Designing a nanobody against a Sneathiella chungangensis monooxygenase

This site on the monooxygenase poses a mixed chemical problem. One helical stretch offers acidic side chains, another offers basic ones, and leucine, alanine and methionine lie among them. A binder has to cover the nonpolar surface without stranding nearby charges away from water.

Target sequence: MQPTLALFSFPYAGPWRKEMTNSHIDLAQDIAKEEGILWKLWLENEEEQTAGGVYLFEDSQSADQYCDKHKQRMLAMGYRDIEIRTFSINVSLSRITNADPEMLKRITPVFA

Starting nanobody (VHH): EVQLVESGGGLVQAGGSLRLSCVASGIPLGDDLMAWYRQPPGNERDWVATIFGKTIRLADSVKGRFTVSRDNAKNTLYLQMNSLEPEDTATYYCWDFDHQIWGQGTLVTVSS

Numbering runs sequentially along each chain, with no antibody scheme. All structures and changes in binding here are computed, and none has been checked by experiment. Each variant carries mutations in the binder and is compared with the current lead, at first the starting nanobody.

1. Q: After F52Y + F97L, how well does this binder bind? A: Probably far less well than before. In the lead, Phe52 of CDR2 rests on the target's Leu27, Asp30 and Met77, while Phe97 of CDR3 lies against target Lys69, Gln72 and Arg73. The variant cannot be placed reliably, so the added hydroxyl and the lost ring both remain suspects.

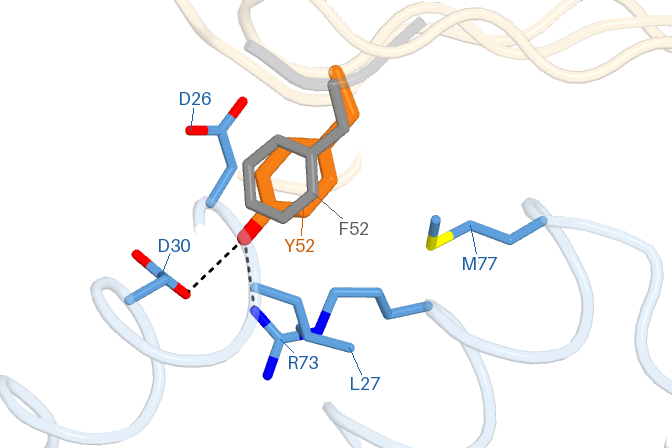
F52Y near target Leu27, Asp30 and Met77, with the old side chain gray, the new one orange and target residues blue. Only one of the repeated predictions is pictured each time, with dashes for its possible hydrogen bonds; the discussion ignores those that don't recur across predictions.

2. Q: Is the interaction with the target likely to be reinforced by T55H + R57W? A: No, likely badly undermined. In CDR2, Thr55 hydrogen-bonds to target Asp26, and Arg57 to the backbone of target Met77. No dependable complex emerges with the replacements, whose rigid rings may be unable to reproduce those bonds.

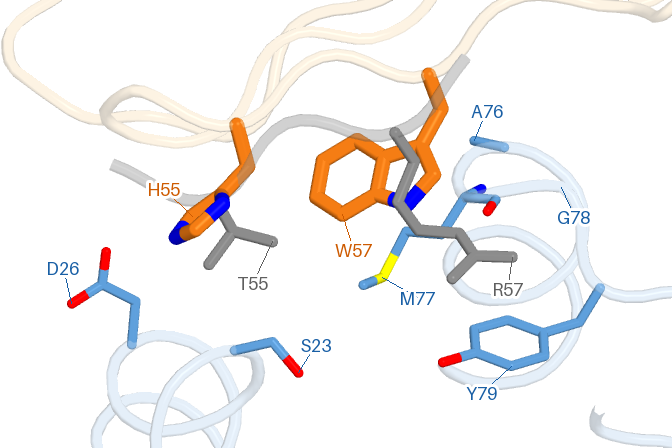
T55H + R57W near target Asp26, Met77 and Tyr79.

3. Q: Comment on whether L33G + F97Y favours or disfavours binding to the target. A: It is predicted to disfavour binding strongly. Leu33 of CDR1 covers the target's Arg73 and Met77, which glycine has no side chain to do. With the variant's position unresolved, that loss cannot be separated from the new hydroxyl at binder position 97.

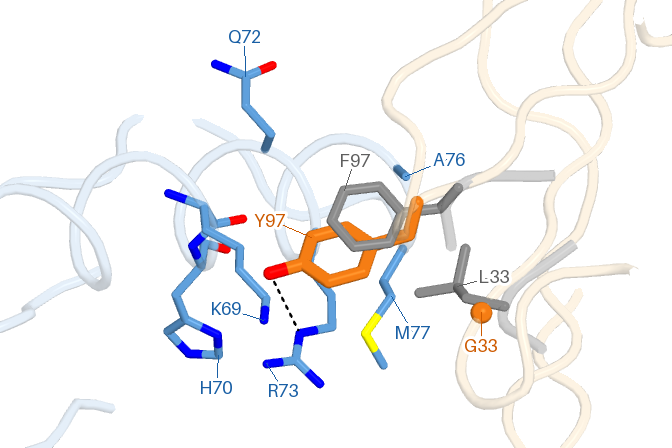
L33G + F97Y near target Lys69, Arg73 and Met77.

4. Q: After F52L + K54R, how well does this binder bind? A: Probably better than before, and it becomes the current lead. Leu52 keeps contact with target Leu27 and Asp30, trading Met77 for Asp26. Arg54 retains the backbone hydrogen bond to target Asp26, and the binder's Arg57 gains one to the backbone of target Ser23. Leucine may let CDR2 sit more snugly, though either mutation could be responsible.

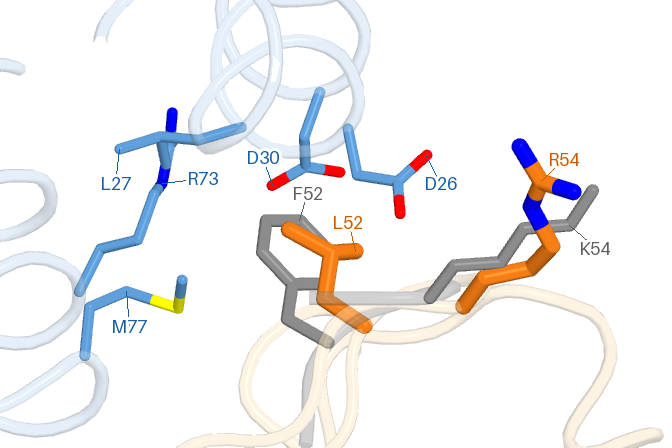
F52L + K54R near target Asp26, Leu27 and Asp30.

5. Q: Is the interaction with the target likely to be reinforced by G53K? A: Yes, likely reinforced, so Lys53 joins the current lead. Glycine at this CDR2 position only grazes target Asp26, whereas lysine lies along it and hydrogen-bonds to target Gln29. A flexible, positive side chain plausibly suits this acidic helix. Elsewhere, the binder's Asp98 gains a salt bridge with target Lys33.

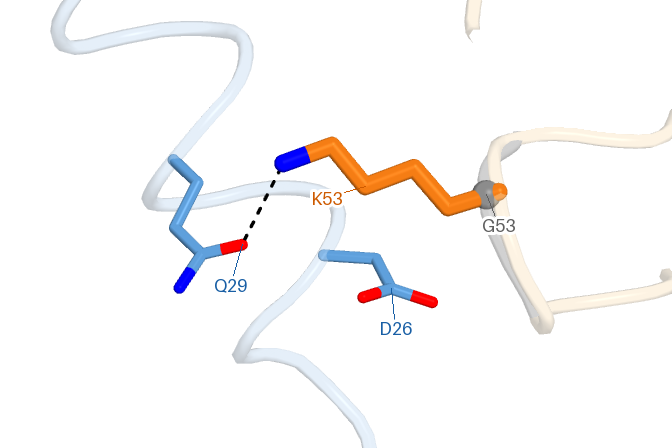
G53K near target Asp26 and Gln29.

6. Q: Comment on whether F97W favours or disfavours binding to the target. A: It is expected to disfavour binding heavily. Trp97 keeps contact with target Lys69 and Arg73, adds Gln72 and hydrogen-bonds to the Lys69 backbone. However, the binder's Leu52 loses target Asp30 and Met77, and the Asp98 salt bridge disappears. In this setting, the local gains appear to come at a cost elsewhere.

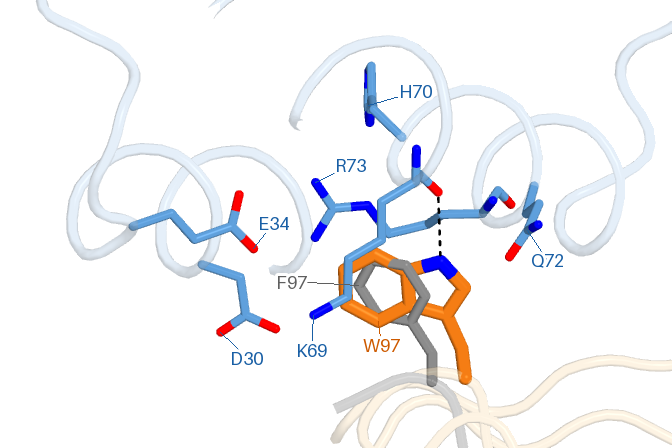
F97W near target Lys69, Gln72 and Arg73.

7. Q: After T55R + R57A + Q100H, how well does this binder bind? A: Probably much less well. No trustworthy binding arrangement is found. Alanine cannot reach the target's Met77 backbone as Arg57 does, and Thr55 gives up its hydroxyl beside target Asp26. These seem likelier causes than changing Gln100, which only brushes the target from CDR3.

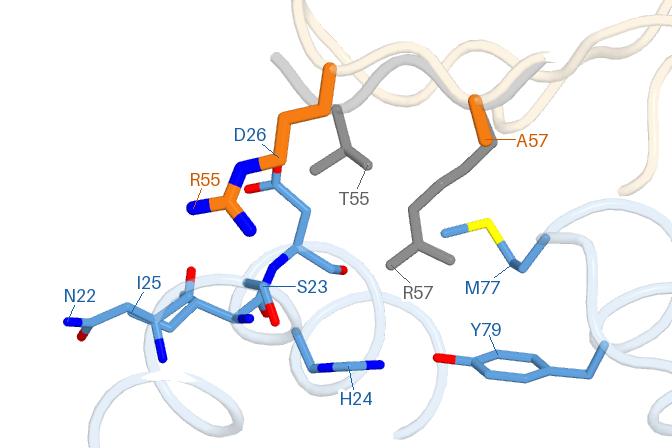
T55R + R57A, laid onto the lead's pose, near target Ser23, Asp26 and Met77.

8. Q: Is the interaction with the target likely to be reinforced by L52M + R57Q? A: No, likely severely undermined. The binder's Leu52 and Arg57 both touch target Met77 in the lead, and the variant finds no convincing fit. Methionine lacks leucine's branched shape, and glutamine is shorter than arginine and uncharged, so either could loosen CDR2.

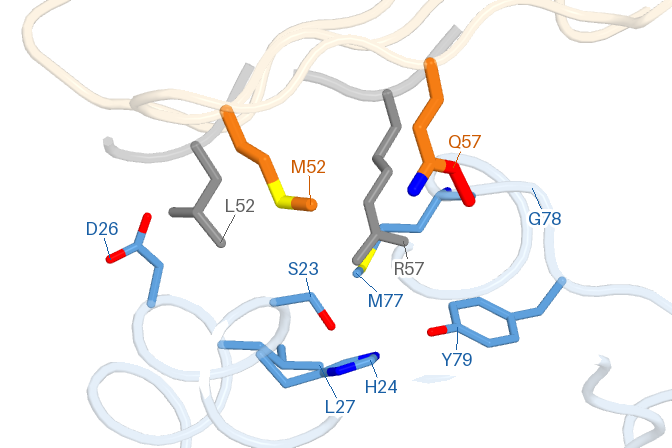
L52M + R57Q near target Asp26, Leu27 and Met77.

9. Q: Comment on whether K53G + I56T + Q100K favours or disfavours binding to the target. A: It is predicted to disfavour binding greatly, and the modelled placement is unreliable. Glycine removes the side chain that reaches target Asp26 and Gln29, undoing an earlier gain. Lys100 might also be repelled by target Lys69, while the binder's Ile56 has no steady contact to lose.

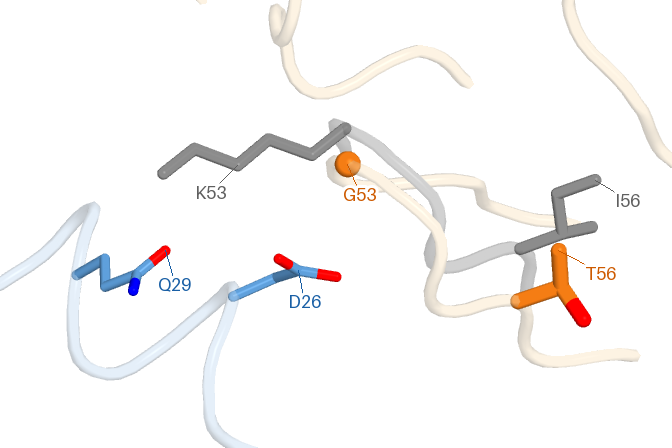
K53G + I56T with target Asp26 and Gln29.

10. Q: After T50L + L52H + F97W, how well does this binder bind? A: Probably far less well. Thr50 of CDR2 hydrogen-bonds to the backbone of target Ala76, which leucine's side chain cannot do, and histidine brings polarity toward target Leu27. Trp97 alone already fares poorly in this lead, and without a credible complex the blame cannot be divided.

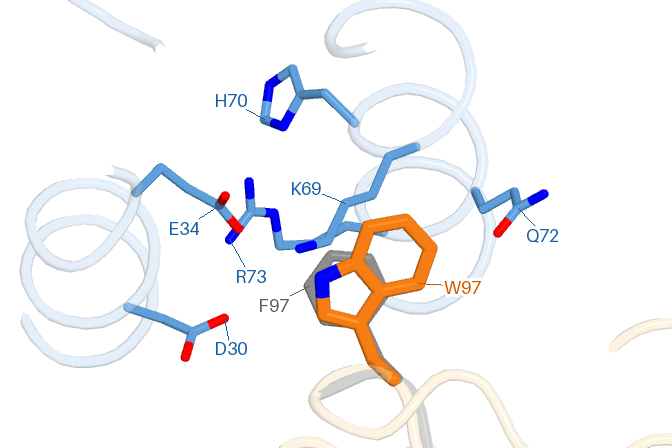
F97W, laid onto the lead's pose, near target Lys69, Gln72 and Arg73.

11. Q: Is the interaction with the target likely to be reinforced by L33Y? A: No, likely deeply undermined. This single mutation leaves the binder with no well-defined position on the target. Leucine nestles against the target's Arg73 and Met77, and the longer, rigid tyrosine may simply not fit there.

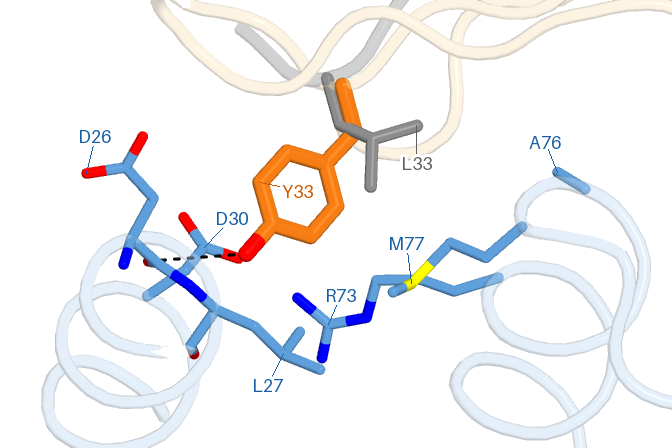
L33Y near target Arg73, Ala76 and Met77.

12. Q: Comment on whether R57N + F97R favours or disfavours binding to the target. A: It is computed to disfavour binding strongly. Asn57 may be too short to reach the target's Met77 backbone, and Arg97 puts a positive charge where phenylalanine meets target Lys69 and Arg73. Both explanations are tentative, since the variant's placement is uncertain.

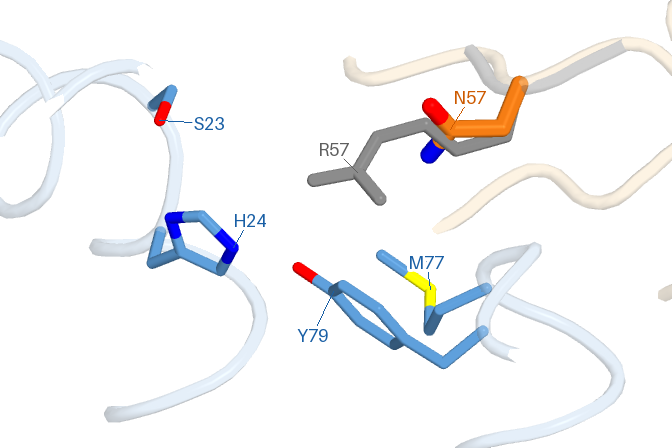
R57N, laid onto the lead's pose, near target Ser23, Met77 and Tyr79.

13. Q: After L33M + L52Y + D98P, how well does this binder bind? A: Probably much less well. Met33 preserves leucine's contacts, and Tyr52 forms hydrogen bonds to target Asp30 and the Asp26 backbone. But the binder's Lys53 and Arg54 lose their hydrogen bonds to target Gln29 and Asp26, and Pro98 forfeits the salt bridge to target Lys33. The new bonds apparently fail to compensate.

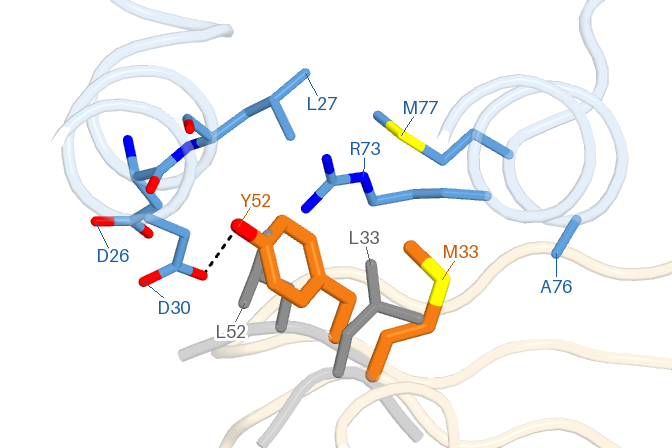
L33M + L52Y near target Asp26, Asp30 and Met77.

14. Q: Is the interaction with the target likely to be reinforced by L33N + T50N? A: No, likely badly undermined. Asn33 merely skims the target's Arg73, Ala76 and Met77. Asn50 touches Met77 but lacks threonine's hydrogen bond to the Ala76 backbone. Two polar amides seem a poor cover for this largely nonpolar patch.

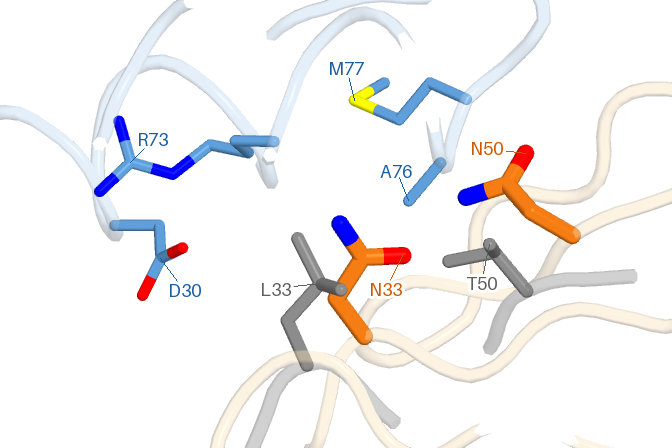
L33N + T50N near target Arg73, Ala76 and Met77.

15. Q: Comment on whether L33Y + L52R favours or disfavours binding to the target. A: It is expected to disfavour binding severely, with no clear docking position. Arg52 could in principle pair with target Asp26 or Asp30, but it replaces leucine's nonpolar contact with Leu27. Tyr33 is damaging alone, so all that follows is that arginine does not rescue it.

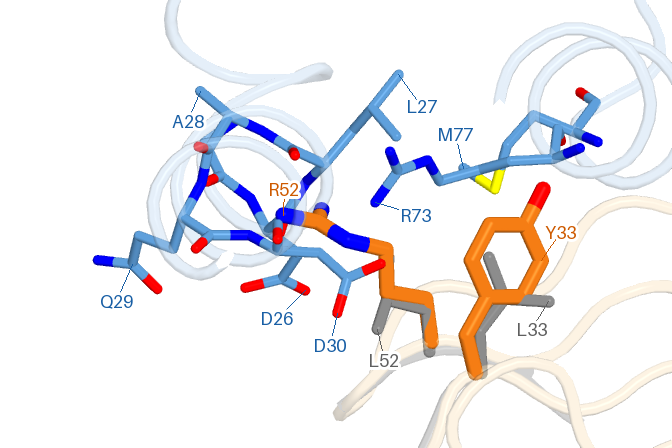
L33Y + L52R, laid onto the lead's pose, near target Leu27, Asp30 and Met77.

16. Q: After L52N, how well does this binder bind? A: Probably far less well. Asn52 hydrogen-bonds to target Asp30 but gives up leucine's packing against Asp26, Leu27, Asp30 and Met77. The binder's Lys53 also swaps its bond to target Gln29 for a salt bridge with Asp30. Because the residues are similar in size, the result suggests that nonpolar character matters here.

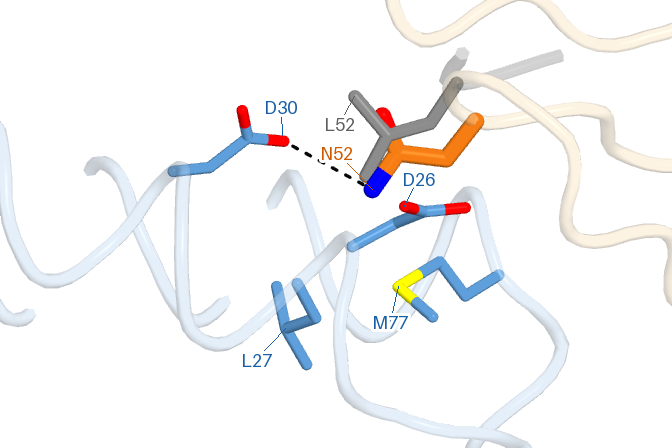
L52N near target Leu27, Asp30 and Met77.

17. Q: Is the interaction with the target likely to be reinforced by T50I + R54Q + R57N? A: No, likely greatly undermined. The mutations remove the hydroxyl beside target Ala76, a charge that pairs with target Asp26 in the lead, and the long reach to target Met77. No secure fit is obtained, and any of these losses could contribute.

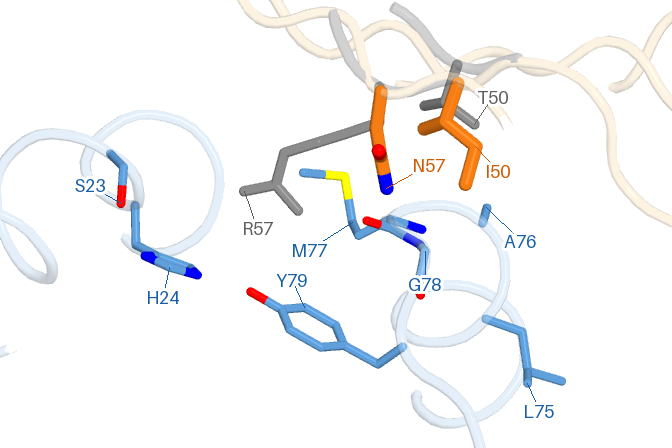
T50I + R57N, laid onto the lead's pose, near target Ser23, Ala76 and Met77.

18. Q: Comment on whether M34L + F97W + D98Y favours or disfavours binding to the target. A: It is predicted to favour binding, and the variant becomes the current lead. Trp97 again lies across target Lys69, Gln72 and Arg73 and bonds to the Lys69 backbone. Tyr98 adds a hydrogen bond to Lys69 through its own backbone, and the binder's Gln100 now engages target Lys69 and Gln72. Replacing Asp98 sacrifices a salt bridge but removes a negative charge near target Asp30. Since F97W alone is harmful, one or both companions must matter, although Leu34 in CDR1 makes no steady target contact.

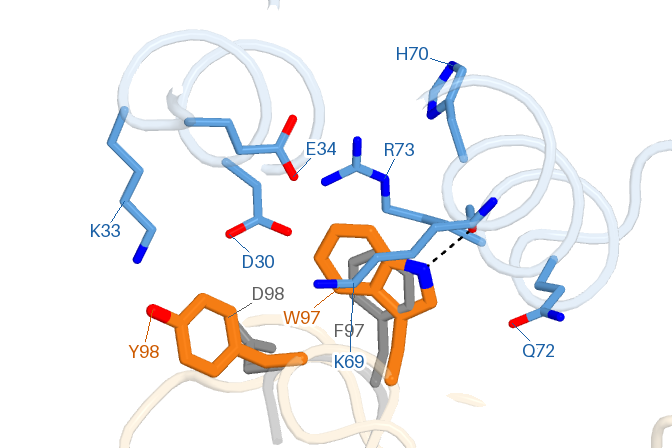
F97W + D98Y near target Asp30, Lys33, Lys69 and Gln72.

19. Q: After K53Y, how well does this binder bind? A: Probably much less well. The lead's Lys53 runs along target Asp26 to reach Gln29, whereas the tyrosine variant has no reliable placement. A stiff, neutral ring is presumably a poor substitute for a flexible cation beside this acidic surface.

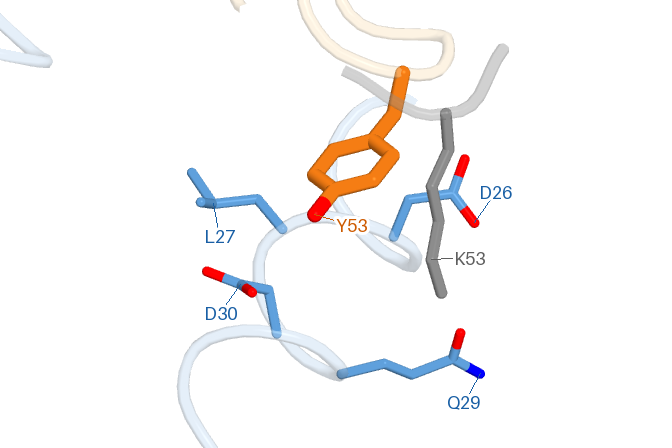
K53Y near target Asp26, Gln29 and Asp30.

The best design overall is variant 18, carrying M34L + F52L + G53K + K54R + F97W + D98Y. It is predicted to bind far better than the starting nanobody, and its modelled interface is moderately confident.

Final sequence: EVQLVESGGGLVQAGGSLRLSCVASGIPLGDDLLAWYRQPPGNERDWVATILKRTIRLADSVKGRFTVSRDNAKNTLYLQMNSLEPEDTATYYCWDWYHQIWGQGTLVTVSS

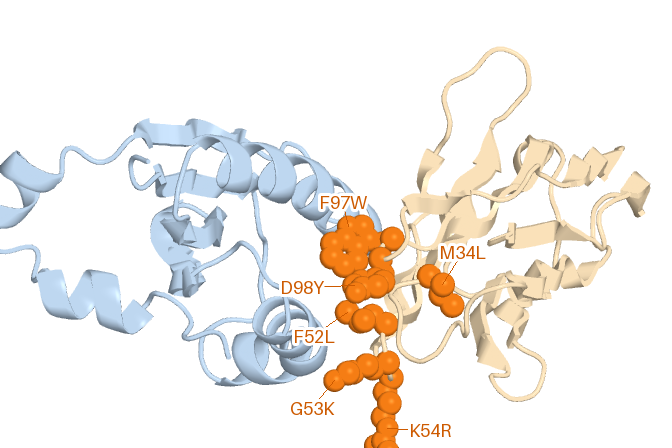
The final complex, with the target pale blue, the binder pale orange and side chains that differ from the start as orange spheres.

Along the target's acidic helix, the predictions favour a nonpolar leucine at binder position 52 against Leu27, lysine at 53 reaching Gln29, and hydrogen bonds from Arg54 and Thr55 to Asp26. Around target Arg73, Ala76 and Met77, they favour a compact, nonpolar Leu33, with framework Trp47, Thr50 and Arg57 bonding to the target backbone. Every variant altering binder position 50, 55 or 57 fares poorly, though always alongside other mutations. Against target Lys69 and Gln72, they favour an aromatic residue at 97, with tryptophan helping only in the company of Leu34 and Tyr98.

The clearest things to avoid are tyrosine at binder position 33 or 53, asparagine at 52, and Trp97 introduced alone. In these predictions, a new hydrogen bond is a poor trade when it costs existing nonpolar packing.